# A nanobody against the tail completion protein gp17

How do you grip a protein surface crowded with carboxylates? Burying a charged group costs it its water, so a binder has to offer something in return. Our target, the tail completion protein gp17 from Bacillaceae, poses just this problem. Its strands display Glu44, Glu69 and Glu103 among Val42, Leu101, Arg110 and Arg114, and a nearby loop presents Tyr28, Glu29 and Tyr30.

The target sequence: MDSLDMFYQALKADPYISEQVGPRIKYYEYPESGDVDKPYMVLEEIAPSEPGSYADGTWLTLSVFVHVEIWSPNRTTTRLLAEKVRDHIWDTFKIRQVGGLTEYDNEVFRDARRYQGSVYREDLDQL

The starting nanobody: QVQLVESGGGSVQAGGSLRLSCAASGSTSNIAKYGWFRQAPGKEREGVAALSSYSGRTYYANSVKGRFTVSLDNAKNTVYLQMNSLKPEDTALYYCAASYFLGAKDLSESEYKYWGQGTQVTVSA

Backbone model:
Amino acid sequence: MDSLDMFYQALKADPYISEQVGPRIKYYEYPESGDVDKPYMVLEEIAPSEPGSYADGTWLTLSVFVHVEIWSPNRTTTRLLAEKVRDHIWDTFKIRQVGGLTEYDNEVFRDARRYQGSVYREDLDQL
Amino acid sequence: QVQLVESGGGSVQAGGSLRLSCAASGSTSNIAKYGWFRQAPGKEREGVAALSSYSGRTYYANSVKGRFTVSLDNAKNTVYLQMNSLKPEDTALYYCAASYFLGAKDLSESEYKYWGQGTQVTVSA
Repeated sequence: MDSLDMFYQALKADPYISEQVGPRIKYYEYPESGDVDKPYMVLEEIAPSEPGSYADGTWLTLSVFVHVEIWSPNRTTTRLLAEKVRDHIWDTFKIRQVGGLTEYDNEVFRDARRYQGSVYREDLDQL
Repeated sequence: QVQLVESGGGSVQAGGSLRLSCAASGSTSNIAKYGWFRQAPGKEREGVAALSSYSGRTYYANSVKGRFTVSLDNAKNTVYLQMNSLKPEDTALYYCAASYFLGAKDLSESEYKYWGQGTQVTVSA
């Protein structure tokens, strides 16, 4: 299981995120045929995961560095989604927000945040 | 703030090749994607190629697929457009663009906030 699948499964499991975004959580880009009048999310790895925390000739953790992007026509929805993602990813994985920026243009609210941390190798096997 | 400067434009006969460069400076570490656009006289500006700065995945307009290649040199913060098998209809002012967001339509100019001044490409029959 890679870091995008980890994020996708966790985000999909959150009731608020699932209610607002539904199936509109995509990797790399949101499709041209997709509904852009409703909230949607785009995920992409900023860097590939790397092994870490070596012990006894093996590694114990994998690094995670992921860009999570939210687009929505509603200011409050965009803000709440972004905060819910931040808090849920922290609660689930102890992966923290390490950067972010927002834009408003032509009545579209955009939020892009970067999440960085490490997950235990054993925890990935049980997802 | 991102500044983009295109170079490499010029005149070439049909069937020839040109390589455009776009040097990015300023707050480049957060750029999620780059795009190349072009505007022929009397026409609207259209997307030509785009590239994710994270994964390196690329997108091309149907009219240039197989002839144009976009690439990024992260060390130089420079995006290239290699244009082969050029046709007179490729004649246009070519623009480099950048965005902090991945978005939905990589070849739509509305998804890009930062733009260069453009470099002219002229292809003679």

Every structure here is computed, and every change in binding is a prediction rather than a measurement. Residues are numbered sequentially along each chain, not by an antibody scheme. We compare each mutant with the parent, the best design up to that point.

## CDR2 and the tip of CDR3

We begin with S55K, in CDR2, which is predicted to bind far more weakly. The parent's Ser55 hydrogen-bonds to target Glu44 through both side chain and backbone. Lysine might seem a natural partner for glutamate, but the mutant has no reliable docked structure. Perhaps a long side chain cannot reproduce that close fit.

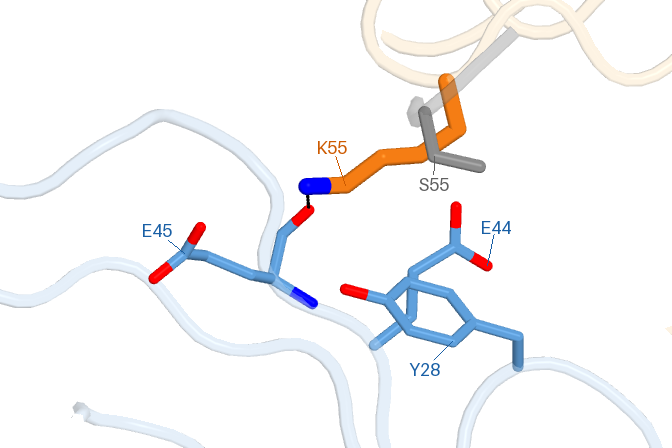
S55K near target Tyr28, Glu44 and Glu45, with the old side chain gray, the new one orange and target residues blue. Dashes in these pictures mark polar contacts in a single prediction; a bond that most other predictions lack is treated as absent in the text.

S55L/G103R underperforms badly in silico. Besides removing the serine, it replaces CDR3's Gly103, whose backbone hydrogen-bonds to target Glu69 and to the backbone of target Tyr30. The model cannot place this mutant with confidence, and either swap could be responsible.

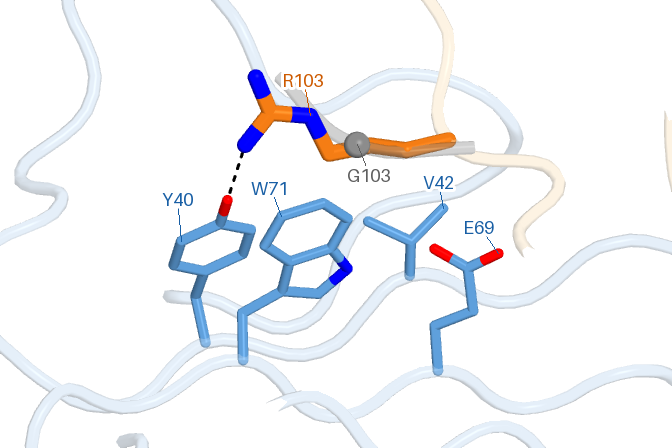
G103R beside target Tyr40, Val42, Glu69 and Trp71.

S55D/S110N is also far inferior by the score, with an uncertain pose. Binder Ser110, in CDR3, has no lasting target contact, so suspicion falls on Asp55, which would set a negative charge beside target Glu44. The pair does not prove it.

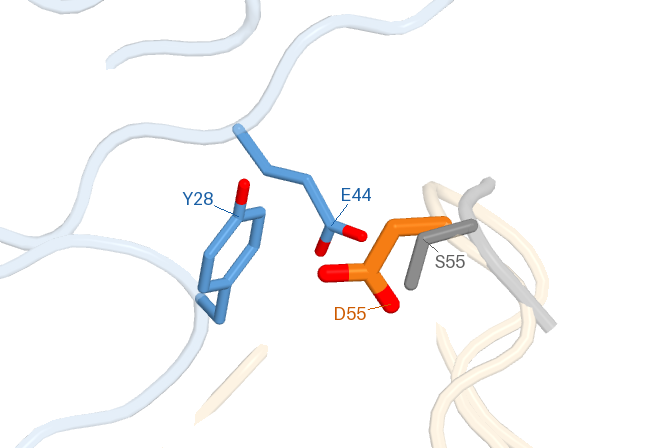
S55D laid onto the parent's pose, with target Tyr28 and Glu44.

Next comes L102Y in CDR3, predicted to bind much more weakly. Binder Leu102 rests against target Val42, Glu44 and His67 while its backbone bonds to Glu69. No convincing complex emerges with tyrosine, whose ring may be too large for that space.

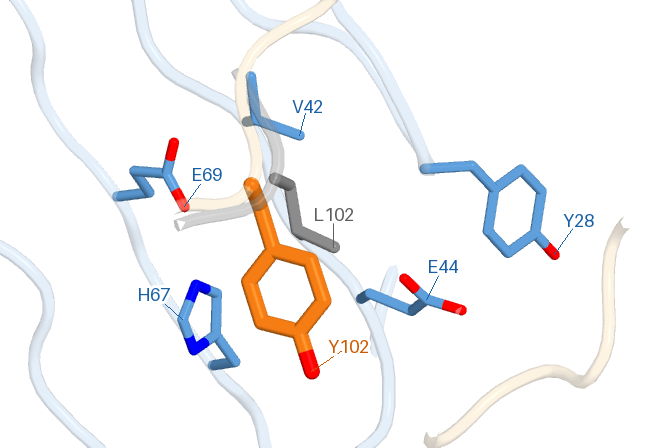
L102Y laid onto the parent's pose, among target Tyr28, Val42, Glu44, His67 and Glu69.

With S55E/F101P, the score drops steeply. Binder Phe101 normally lies across target Glu69, Leu101, Glu103, Arg110, Asp111 and Ala112. Proline would give up that broad contact and constrain CDR3, while Glu55 brings another acid toward target Glu44. Without a dependable pose, we cannot separate the two.

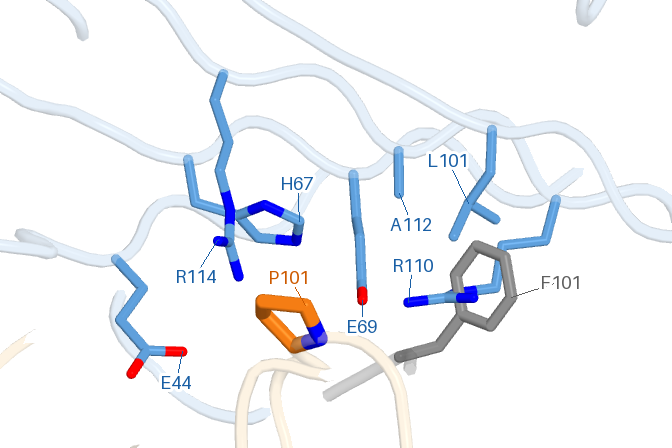
F101P with target Glu44, His67, Glu69, Leu101, Arg110, Ala112 and Arg114.

G103V, on its own, greatly underperforms the parent in silico and cannot be docked with confidence. The binder's backbone bonds to target Tyr30 and Glu69 probably need an approach so close that it leaves little room for a side chain. The starting design remains our parent.

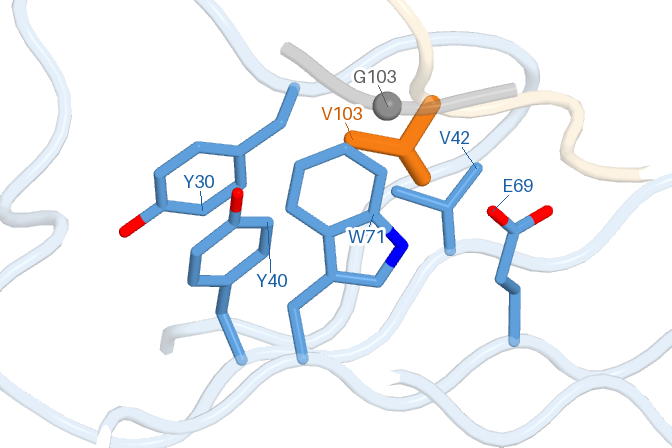
G103V amid target Tyr30, Tyr40, Val42, Glu69 and Trp71.

## The flanks of the interface

S29D/D106Y is predicted to bind more tightly and becomes the parent. In CDR3, Asp106 sat near the like charge of target Glu29; Tyr106 instead packs against that residue and hydrogen-bonds to the backbone of target Tyr28. In CDR1, Ser29 made a backbone bond to target Arg114, which Asp29 only grazes. Binder Leu102 also gains packing on target Glu69. Relief of repulsion is a plausible explanation, but neither swap is tested alone.

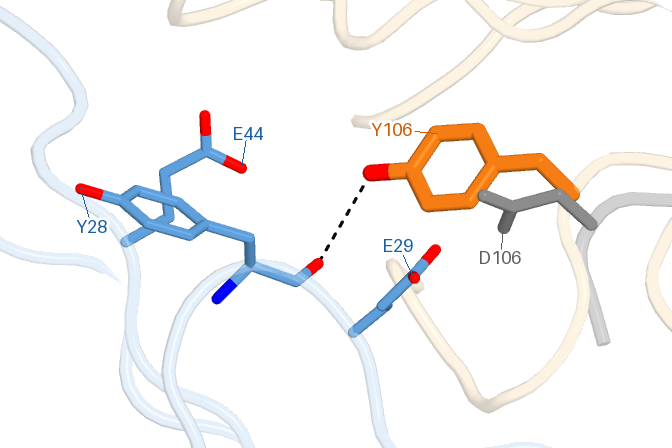
D106Y beside target Tyr28, Glu29 and Glu44.

The CDR3 pair Y100L/S110E is inferior by the score. Leucine still contacts target Leu101, as Tyr100 did. Glu110 brushes target Asp105 and Asn106, where serine brushed Asp105 and Arg110, and binder Leu102 loses its packing on target Glu69. Either the smaller side chain at 100 or the added acid might be the cost.

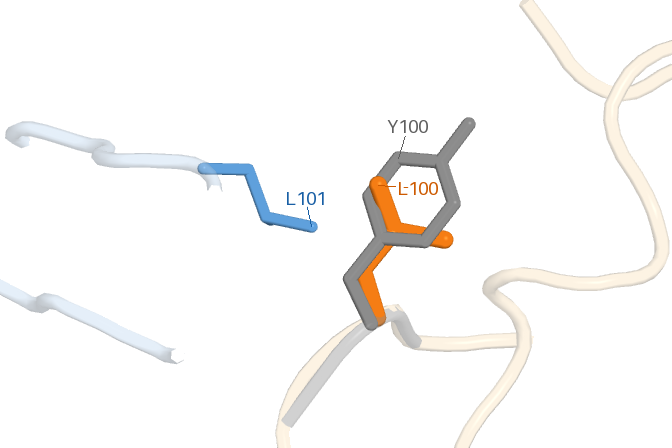
Y100L next to target Leu101.

K105G, also in CDR3, outperforms the parent in silico, and we carry it forward. Lys105 packed against target Glu32 and formed a salt bridge with it, whereas glycine hardly reaches Glu29 or Glu32. Binder Tyr59 loses its hydrogen bond to target Glu29 too. These contacts do not explain the gain, though exposed salt bridges are often worth little and glycine may ease the loop's conformation.

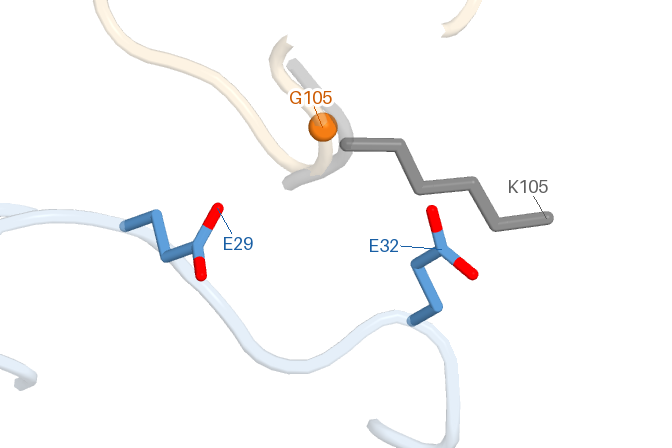
K105G near target Glu29 and Glu32.

## Around target Glu44 and the neighboring strands

S52R/Y54F, both in CDR2, is predicted to bind far more weakly. Ser52's hydrogen bond to target Glu44 becomes a salt bridge, and Arg52 also packs on target Tyr28 and bonds to its backbone, while binder Arg57 loses its packing there. Phe54 keeps the ring contacts with target Glu44, Ile46 and His67 and adds Arg114, but cannot make tyrosine's hydrogen bond to His67.

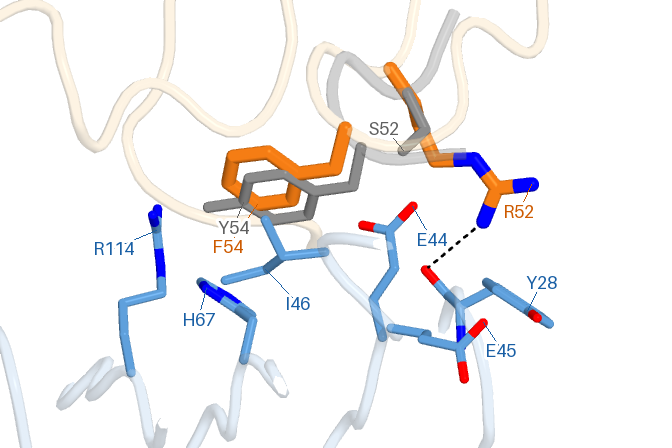
Y54F and S52R with target Tyr28, Glu44, Glu45, Ile46, His67 and Arg114.

S52R alone underperforms in silico, though less severely, which suggests that losing the Tyr54 hydroxyl added to the previous deficit. Arg52 again pairs with target Glu44 and leans on Tyr28. Meanwhile binder Arg57 loses its Tyr28 packing, and binder Ser55 and Asp29 lose backbone bonds to target Glu44 and Arg114, respectively. The new salt bridge seems to come at its neighbors' expense.

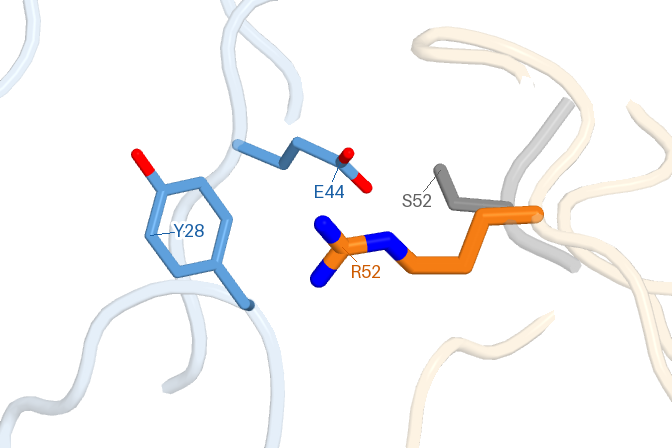
S52R beside target Tyr28 and Glu44.

For S55R/A104Y, the prediction is weaker binding. Arg55 trades serine's bonds to target Glu44 for a salt bridge with Glu45 and packing on Glu45 and Pro48. In CDR3, Tyr104 keeps alanine's contact with target Tyr30 and extends to Glu32, but binder Tyr106 loses its bond to the target Tyr28 backbone. The added contacts apparently fail to repay the lost ones.

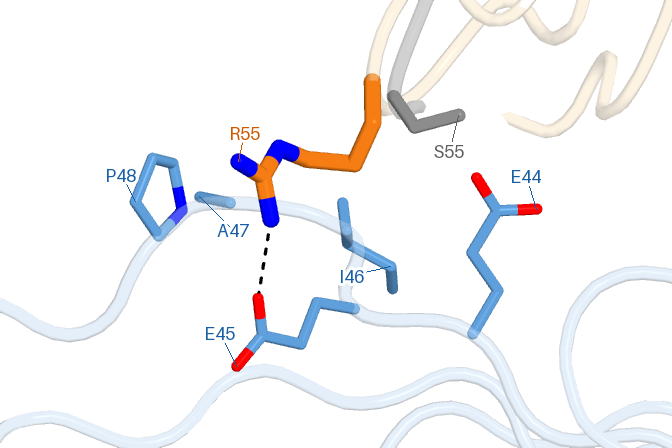
S55R with target Glu44, Glu45, Ile46, Ala47 and Pro48.

F101Y adds just a hydroxyl, and it is inferior by the score. The binder's ring still meets target Glu69, Glu103, Arg110 and Ala112, but no longer Trp71, Leu101 or Asp111. The polar group probably shifts the ring out of its best seat.

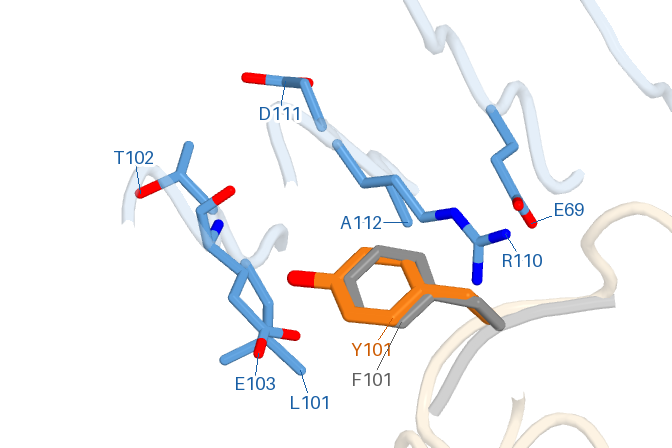
F101Y among target Glu69, Leu101, Thr102, Glu103, Arg110, Asp111 and Ala112.

Now S52R/Y106D, which is predicted to bind more tightly and becomes the parent. Position 106 returns to aspartate, again near target Glu29, and gives up the bond to the target Tyr28 backbone. Arg52 now makes that bond, and both it and binder Arg57 form salt bridges with target Glu44. Binder Tyr54 exchanges its contacts with target Glu44 and His67 for Arg114, and binder Ser55 gains packing on target Ile46.

Since S52R loses ground alone, context evidently matters. Asp106 may balance the added positive charge or leave arginine more room, but Y106D is never tested by itself.

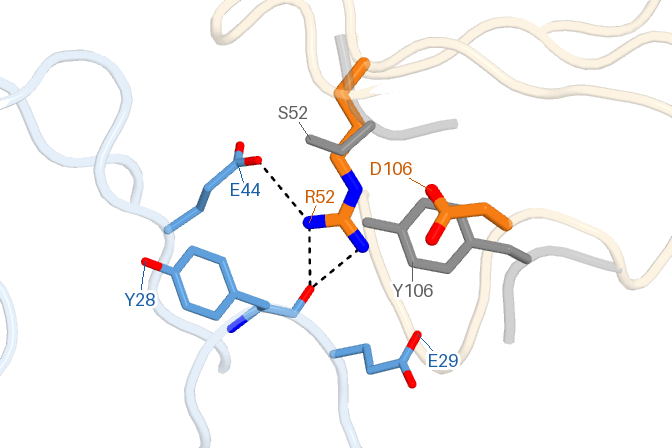
S52R and Y106D with target Tyr28, Glu29 and Glu44.

Y54L/S55Y underperforms by a wide margin in silico. In the parent, both residues pack on target Ile46, with Tyr54 hydrogen-bonding to target Arg114 and Ser55 to Glu44. The mutant has no trustworthy pose, and either change could disrupt this part of CDR2.

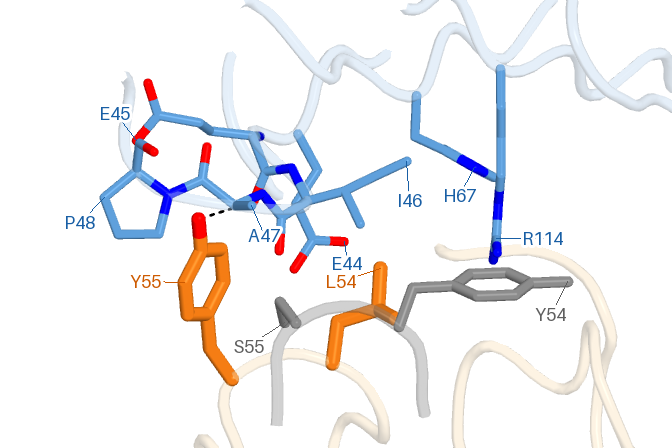
S55Y and Y54L with target Glu44, Glu45, Ile46, Ala47, Pro48, His67 and Arg114.

## What this surface asks of a binder

The best design carries S29D/S52R/K105G, with position 106 back at its original aspartate. It is predicted to bind far more tightly than the start, with a confidently modelled interface.

Its sequence: QVQLVESGGGSVQAGGSLRLSCAASGSTDNIAKYGWFRQAPGKEREGVAALRSYSGRTYYANSVKGRFTVSLDNAKNTVYLQMNSLKPEDTALYYCAASYFLGAGDLSESEYKYWGQGTQVTVSA

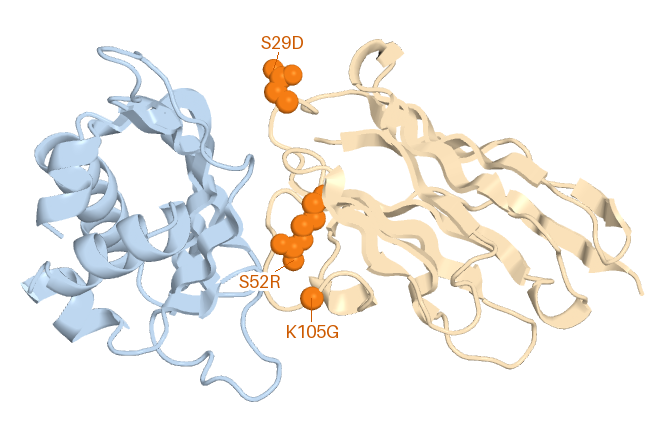
The final complex, target pale blue and binder pale orange, with side chains that differ from the start as orange spheres.

The predictions favor a closely fitted CDR3: phenylalanine at 101 across the target's strands, leucine at 102 against target Glu44, His67 and Glu69, and glycine at 103, whose backbone bonds to target Tyr30 and Glu69. They also prefer glycine to lysine at binder position 105.

In CDR2, they favor tyrosine at 54 and a small hydroxyl at 55; every mutant replacing Ser55 falls behind, although only lysine is tested alone. Arg57 and Arg52 supply positive partners for target Glu44, but Arg52 is favored only alongside Asp106.

What the predictions discourage is extra bulk at binder positions 102 and 103, a hydroxyl on the ring at 101, and adding positive charge simply because the target is acidic. Here a salt bridge seems to help only when the neighboring residues can accommodate it.